Designing a minibinder against a cyanobacterial cold-shock protein

The target was a cold-shock protein from Cyanophyceae, possibly a single domain of it: MPTLGASGLPVLQGVVRWFDLKAGSGMISRDDTGEDVFFNFTAIPGEGYRIVQAGTQVKFELVEGRYGLTARNVQIQPS

The starting design was a helical minibinder of 88 residues: MSEKERVASVLASAERMTEEMKRVVREWKKNGVDKEQRRIYMNKMYEIFDSLQEILEESDDEEVFEKVEKAWDRLMGILQEFLAIVFR

Modelled complex:
């Protein structure tokens, strides 16, 4: 049963597959399905530069965007 | 404030920030990066990107999408230049 975030959206876990610094966007591979989920840097909350490295474990909210599945509220998890 | 007025306000803010950051980047290339101001300018740009993203998620108007995408691309171009000189 998925945990719901503050917005009521499902909170999922995954691994950042890649992040393109120039485009400010990347992909997360969902732990539960293996599906790729797009995100841009506005999904990364907090202070400082909104950058994440490939291989980083994350939690995120899954949303259906205009062009497919996207992630919001991407939070880096300790490894 | 109406949705149309909010969209216009955000687009105007993005345009002003793009032009301001062009001047800032030129100045910093010539005279060196102002380390105390770099985080402030970065956060200002991020706030505008956040507002642009909210519009994309909330609007179903194609003209709005086109205007936001154009503003996004212009501001993204200058953010890329900003990051290149900050992280050098």
């Amino acid at each position: 049963m998925p945990t719901l975030g503050a917005s009521g959206l499902p909170v999922l876990q995954g691994v950042v597959r890649w992040f393109d610094l120039k485009a400010g966007s990347g992909m997360i591979s969902r732990d539960d399905t293996g599906e790729d989920v797009f995100f841009n840097f506005t999904a990364i909350p907090g202070e400082g530069y909104r950058i994440v490295q490939a291989g980083t474990q994350v939690k995120f909210e899954l949303v259906e965007g205009r062009y497919g599945l996207t992630a919001r509220n991407v939070q880096i998890q300790p490894s | 404030m109406s949705e149309k007025e909010r969209v216009a306000s955000v687009l105007a803010s993005a345009e002003r920030m793009t032009e301001e950051m062009k001047r800032v980047v030129r100045e910093w290339k010539k005279n060196g990066v102002d380390k105390e101001q770099r985080r402030i300018y970065m956060n200002k740009m991020y706030e505008i990107f956040d507002s642009l993203q909210e519009i994309l998620e909330e609007s179903d108007d194609e003209e709005v999408f086109e205007k936001v995408e154009k503003a996004w691309d212009r501001l993204m171009g200058i953010l890329q230049e900003f990051l290149a000189i900050v992280f050098r």

Its second and third helices faced the target. Binder Y46, F49, W72, M76 and L79 gathered around target F41, while M42, Y46, L83, V86 and F87 lay against target Y49. Binder Q53 hydrogen-bonded to target N40, and binder R39, D50, E57 and E62 formed salt bridges with target E47, R50, R72 and R66, respectively.

All structures and binding outcomes here were computed predictions, not measurements. Each variant was made from the baseline, the best design up to that point, and compared with it.

1. M42E, F49Y and V86I together gave what was predicted to be a far worse binder. The original residues had touched target G48 and Y49, F41, and Y49, respectively. The variant had no reliable pose, and no single swap could be blamed.

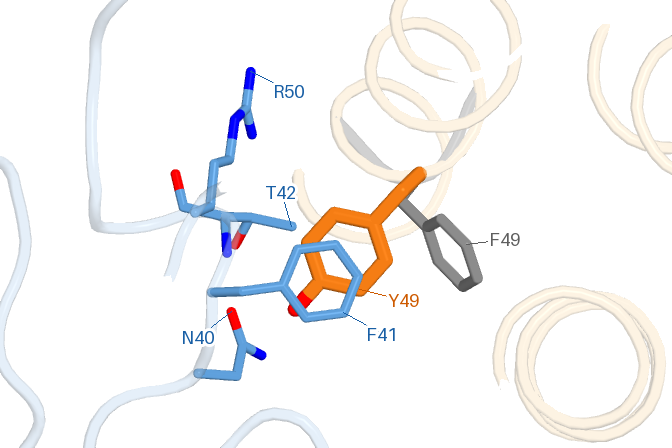
F49Y, overlaid on the earlier pose near target N40, F41, T42 and R50, with the old side chain gray, the new one orange and target residues blue. These views use one predicted model apiece and draw its polar contacts as dashes; some don't hold up in repeat predictions, and the text doesn't count them.

2. With M42T, the binder was expected to bind more readily. In helix 2, methionine had rested on target G48 and Y49; threonine touched only Y49. A compact side chain may have let this loop settle better. The variant became the baseline.

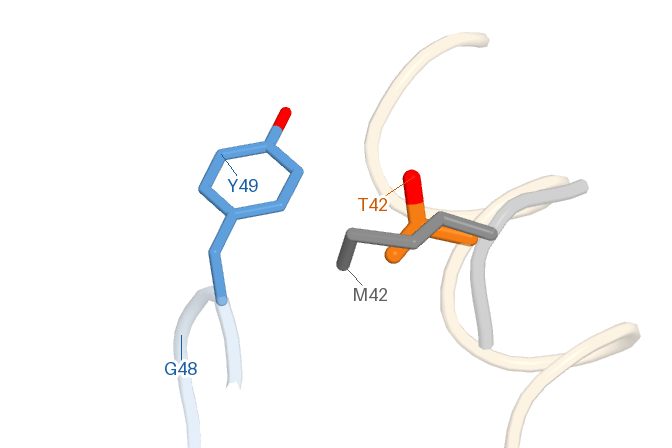
M42T beside target G48 and Y49.

3. The modelled grip of the Q80R variant neither tightened nor loosened appreciably. Like glutamine, arginine at this helix 3 position lay against target K22 and hydrogen-bonded to its backbone. The baseline stood.

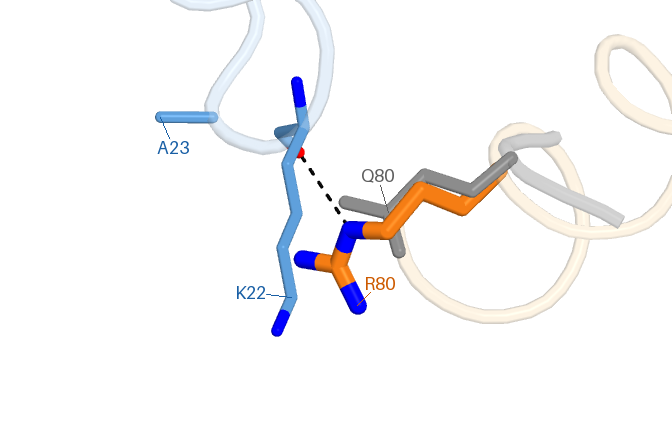
Q80R beside target K22 and A23.

4. Y46K, in helix 2, strongly disfavored predicted binding. Tyrosine had contacted target F41, Y49 and R50 and hydrogen-bonded to the R50 backbone. With lysine, no dependable pose emerged, perhaps because it brought positive charge close to target R50.

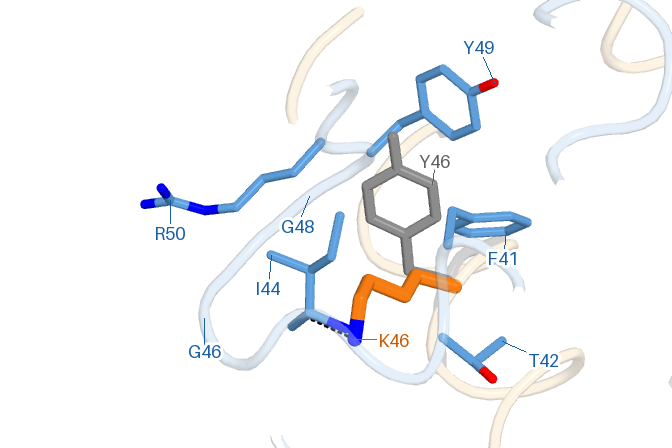
Y46K among target F41, T42, I44, G46, G48, Y49 and R50.

5. Compared with the baseline, the binder carrying R39K, E57Q and L83V showed a large loss of predicted affinity. In the baseline, R39 and L83 both leaned on target Y49, and E57 paired with target R72. Removing that salt bridge may have mattered, but the swaps were not separated and the pose was uncertain.

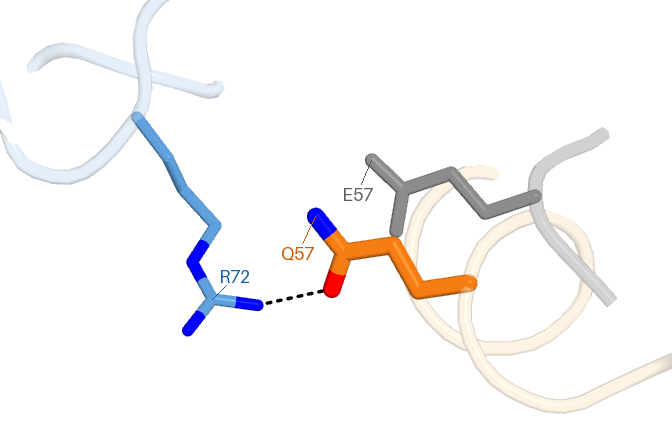
E57Q beside target R72.

6. When F49W was applied, modelled binding weakened sharply. The phenylalanine in helix 2 had sat against target F41, whereas the variant could not be placed with confidence. Tryptophan's larger ring system probably did not fit.

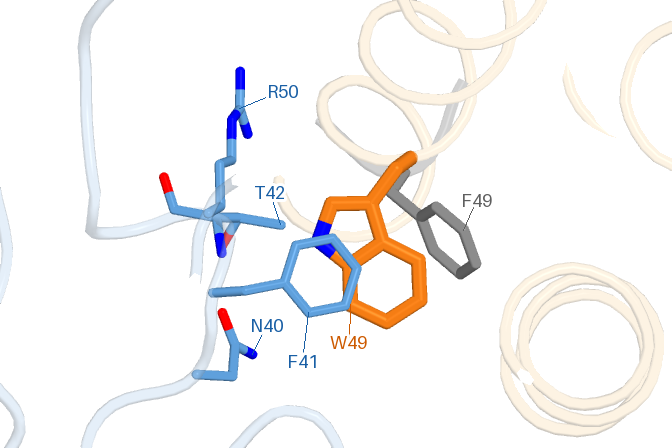
F49W, overlaid on the earlier pose near target N40, F41, T42 and R50.

7. F49D made what was probably a far worse binder, by the prediction. It replaced the ring facing target F41 with a short, charged group and left no reliable pose. Together with F49W, this suggested a need for a nonpolar side chain of about phenylalanine's size.

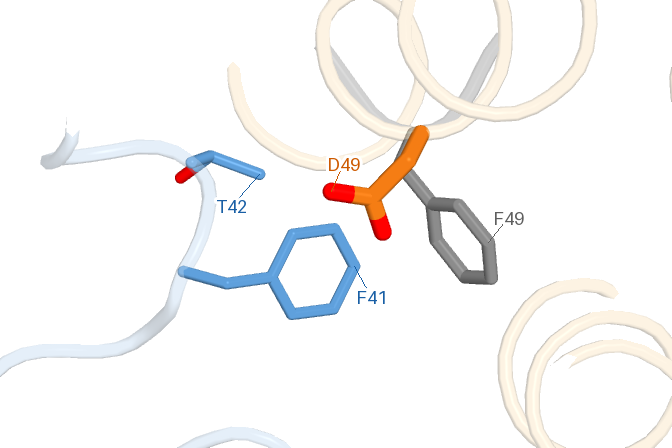
F49D, overlaid on the earlier pose near target F41 and T42.

8. With Q53N, the binder was expected to bind far less readily. Glutamine in helix 2 had hydrogen-bonded to target N40 and touched target T42; asparagine kept both contacts and added a hydrogen bond to that threonine. Elsewhere, binder Q80 switched from the backbone of target K22 to that of L21, and the binder S59 backbone bonded to target R66. These contacts did not explain the drop.

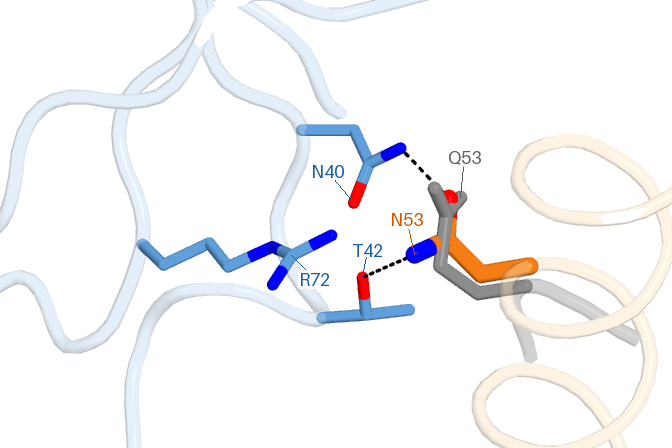
Q53N beside target N40, T42 and R72.

9. The predicted grip of the R38E variant stayed about the same. Arginine in helix 2 had only grazed target Y49, while glutamate lay against it and formed a hydrogen bond. The added contact brought no clear benefit, and the swap was not kept.

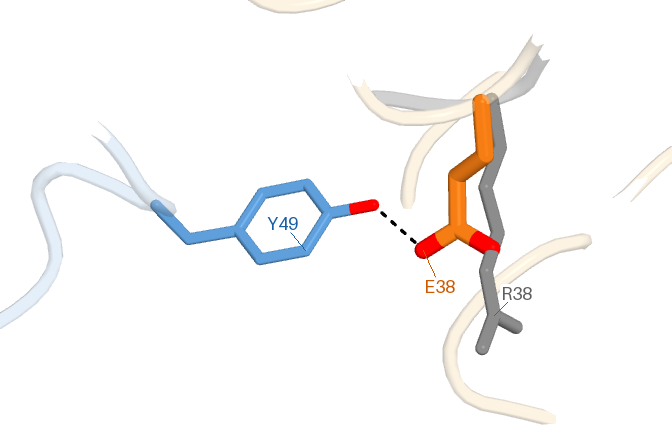
R38E beside target Y49.

10. R39M, Y46N and Q80R together favored predicted binding. Methionine covered target G48 as well as the Y49 that arginine had touched. Asparagine gave up tyrosine's contacts with target F41 and Y49, stayed against R50, and hydrogen-bonded to the backbone of G48 instead of R50. Binder N43 also gained a bond to that G48 backbone and touched target E47, while R80 kept glutamine's contacts with target K22.

Q80R alone had been neutral, which pointed toward the helix 2 swaps, though neither was isolated. All three entered the baseline.

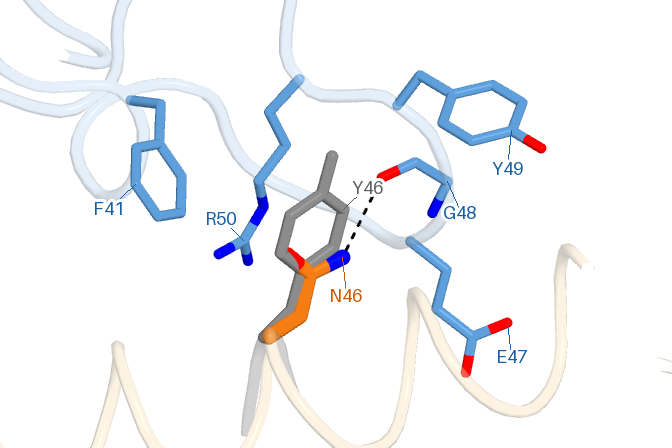
Y46N among target F41, E47, G48, Y49 and R50.

11. Against the new baseline, the binder carrying D60E showed essentially no change in computed affinity. Both acids, in the loop between helices 2 and 3, merely brushed target R66. Aspartate was retained.

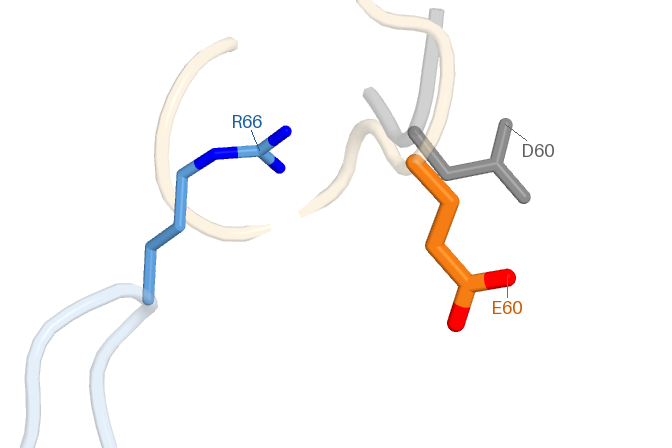
D60E near target R66.

12. When R38N, T42I and F49E were applied, modelled binding weakened greatly. Binder R38 had skimmed target Y49, binder T42 had rested on it, and binder F49 had met target F41. No trustworthy pose remained. An acid at position 49 echoed F49D, although either other swap could have contributed.

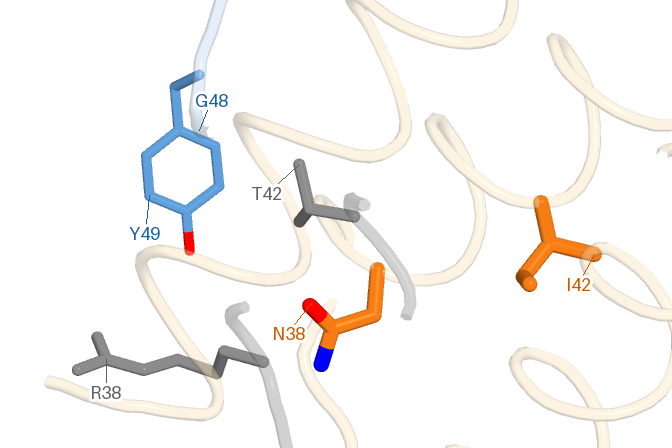
T42I and R38N, overlaid on the earlier pose near target G48 and Y49.

13. T42W yielded what was predicted to be a much worse binder. Threonine had fitted against target Y49, but tryptophan left the pose unresolved. Since threonine had also outperformed methionine, space here was probably limited.

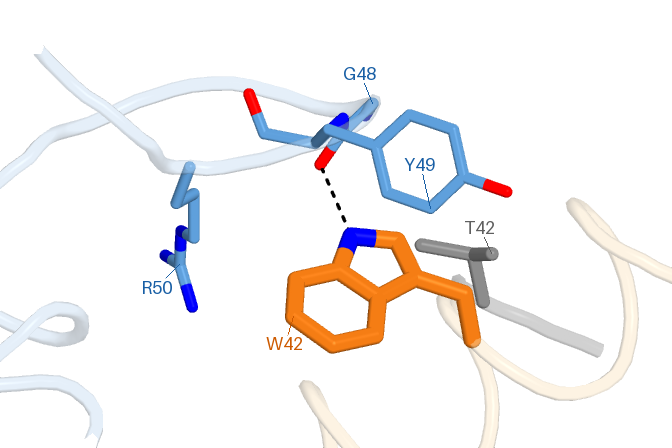
T42W beside target G48, Y49 and R50.

14. With N46M, the binder was expected to bind much less readily. Methionine touched target F41, G48 and Y49 but lost asparagine's bond to the G48 backbone and its contact with R50. Binder T42 and L79 gained contacts with target G48 and Y49, respectively, while binder M39 lost both and N43 left target E47. Tyrosine and asparagine at position 46 had each bonded to the target backbone, so that ability may have mattered more than nonpolar surface.

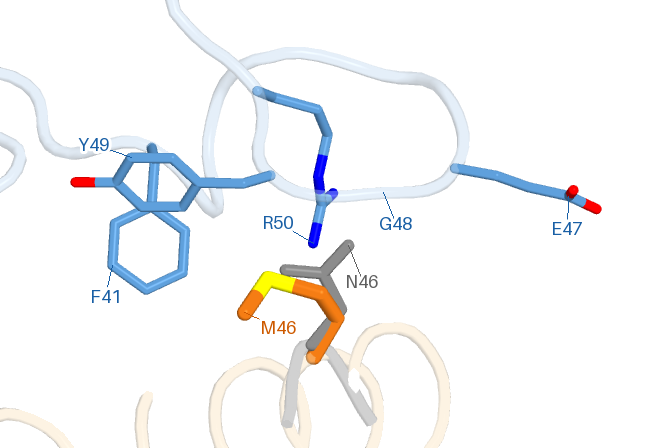
N46M among target F41, E47, G48, Y49 and R50.

15. The modelled grip of the L79R variant tightened. Leucine in helix 3 had simply lain against target F41; arginine preserved that contact and reached the backbone of target Y49 with a hydrogen bond. Its long stem and polar tip seemed to suit both roles, even though binder R80 lost its bond to the target K22 backbone. The variant became the baseline.

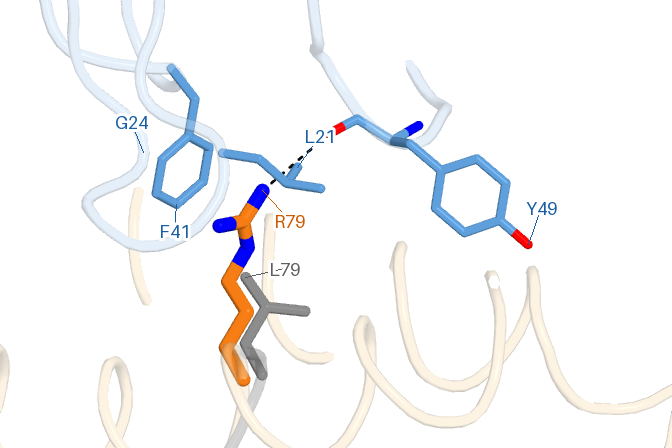
L79R among target L21, G24, F41 and Y49.

16. W72A, in helix 3, heavily disfavored predicted binding. Tryptophan had spanned target N40, F41 and T42. Alanine touched target Y49 instead, and binder Q53 lost its bond to N40, suggesting that the binder shifted without the large ring to seat it.

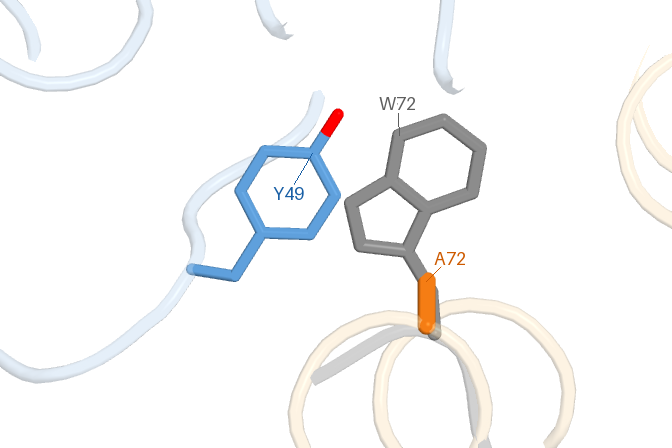
W72A near target Y49, with the old binder overlaid on the new pose.

17. Relative to the baseline, the binder carrying R79N showed a loss of predicted affinity. Asparagine made no lasting target contact, probably being too short to reach target F41 or the Y49 backbone as arginine had. Binder R80 regained its bond to target K22, and binder T42 and L83 picked up target G48 and L21, respectively, but these did not compensate.

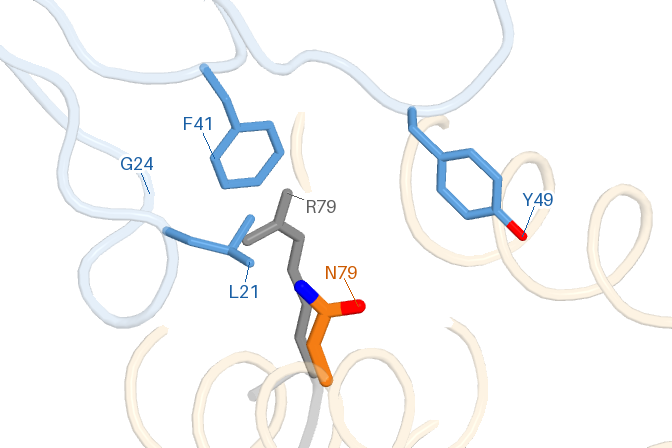
R79N among target L21, G24, F41 and Y49.

The best design was therefore variant 15, which carried R39M, M42T, Y46N, L79R and Q80R. It had a confidently modelled interface and was predicted to bind far better than the start.

Its sequence was: MSEKERVASVLASAERMTEEMKRVVREWKKNGVDKEQRMIYTNKMNEIFDSLQEILEESDDEEVFEKVEKAWDRLMGIRREFLAIVFR

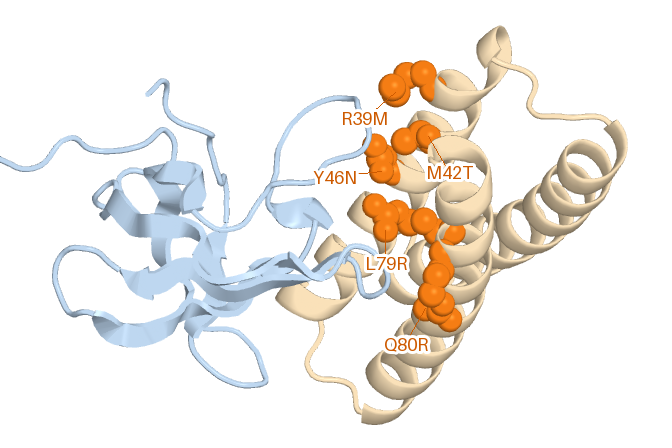
The whole final complex, with the target pale blue, the binder pale orange and side chains that differ from the start as orange spheres.

For this target, the predictions favored surrounding F41 with a phenylalanine at binder position 49, a broad tryptophan at 72, and an arginine at 79 long enough to bond to the target Y49 backbone as well. Along the target loop from E47 to R50, they favored a compact threonine at binder position 42 and a backbone hydrogen-bonding partner at 46, with N46 and M39 supported only in combination. Glutamine was preferred to asparagine at binder position 53.

Binder L83, V86 and F87 covered target Y49, and binder D50, E57 and E62 paired with target arginines, but none was tested alone. The single swaps tried at binder positions 38, 60 and 80 mattered little. The predictions argued against tryptophan at binder position 42 or 49, an acid at 49, lysine or methionine at 46, and short side chains at 72 or 79.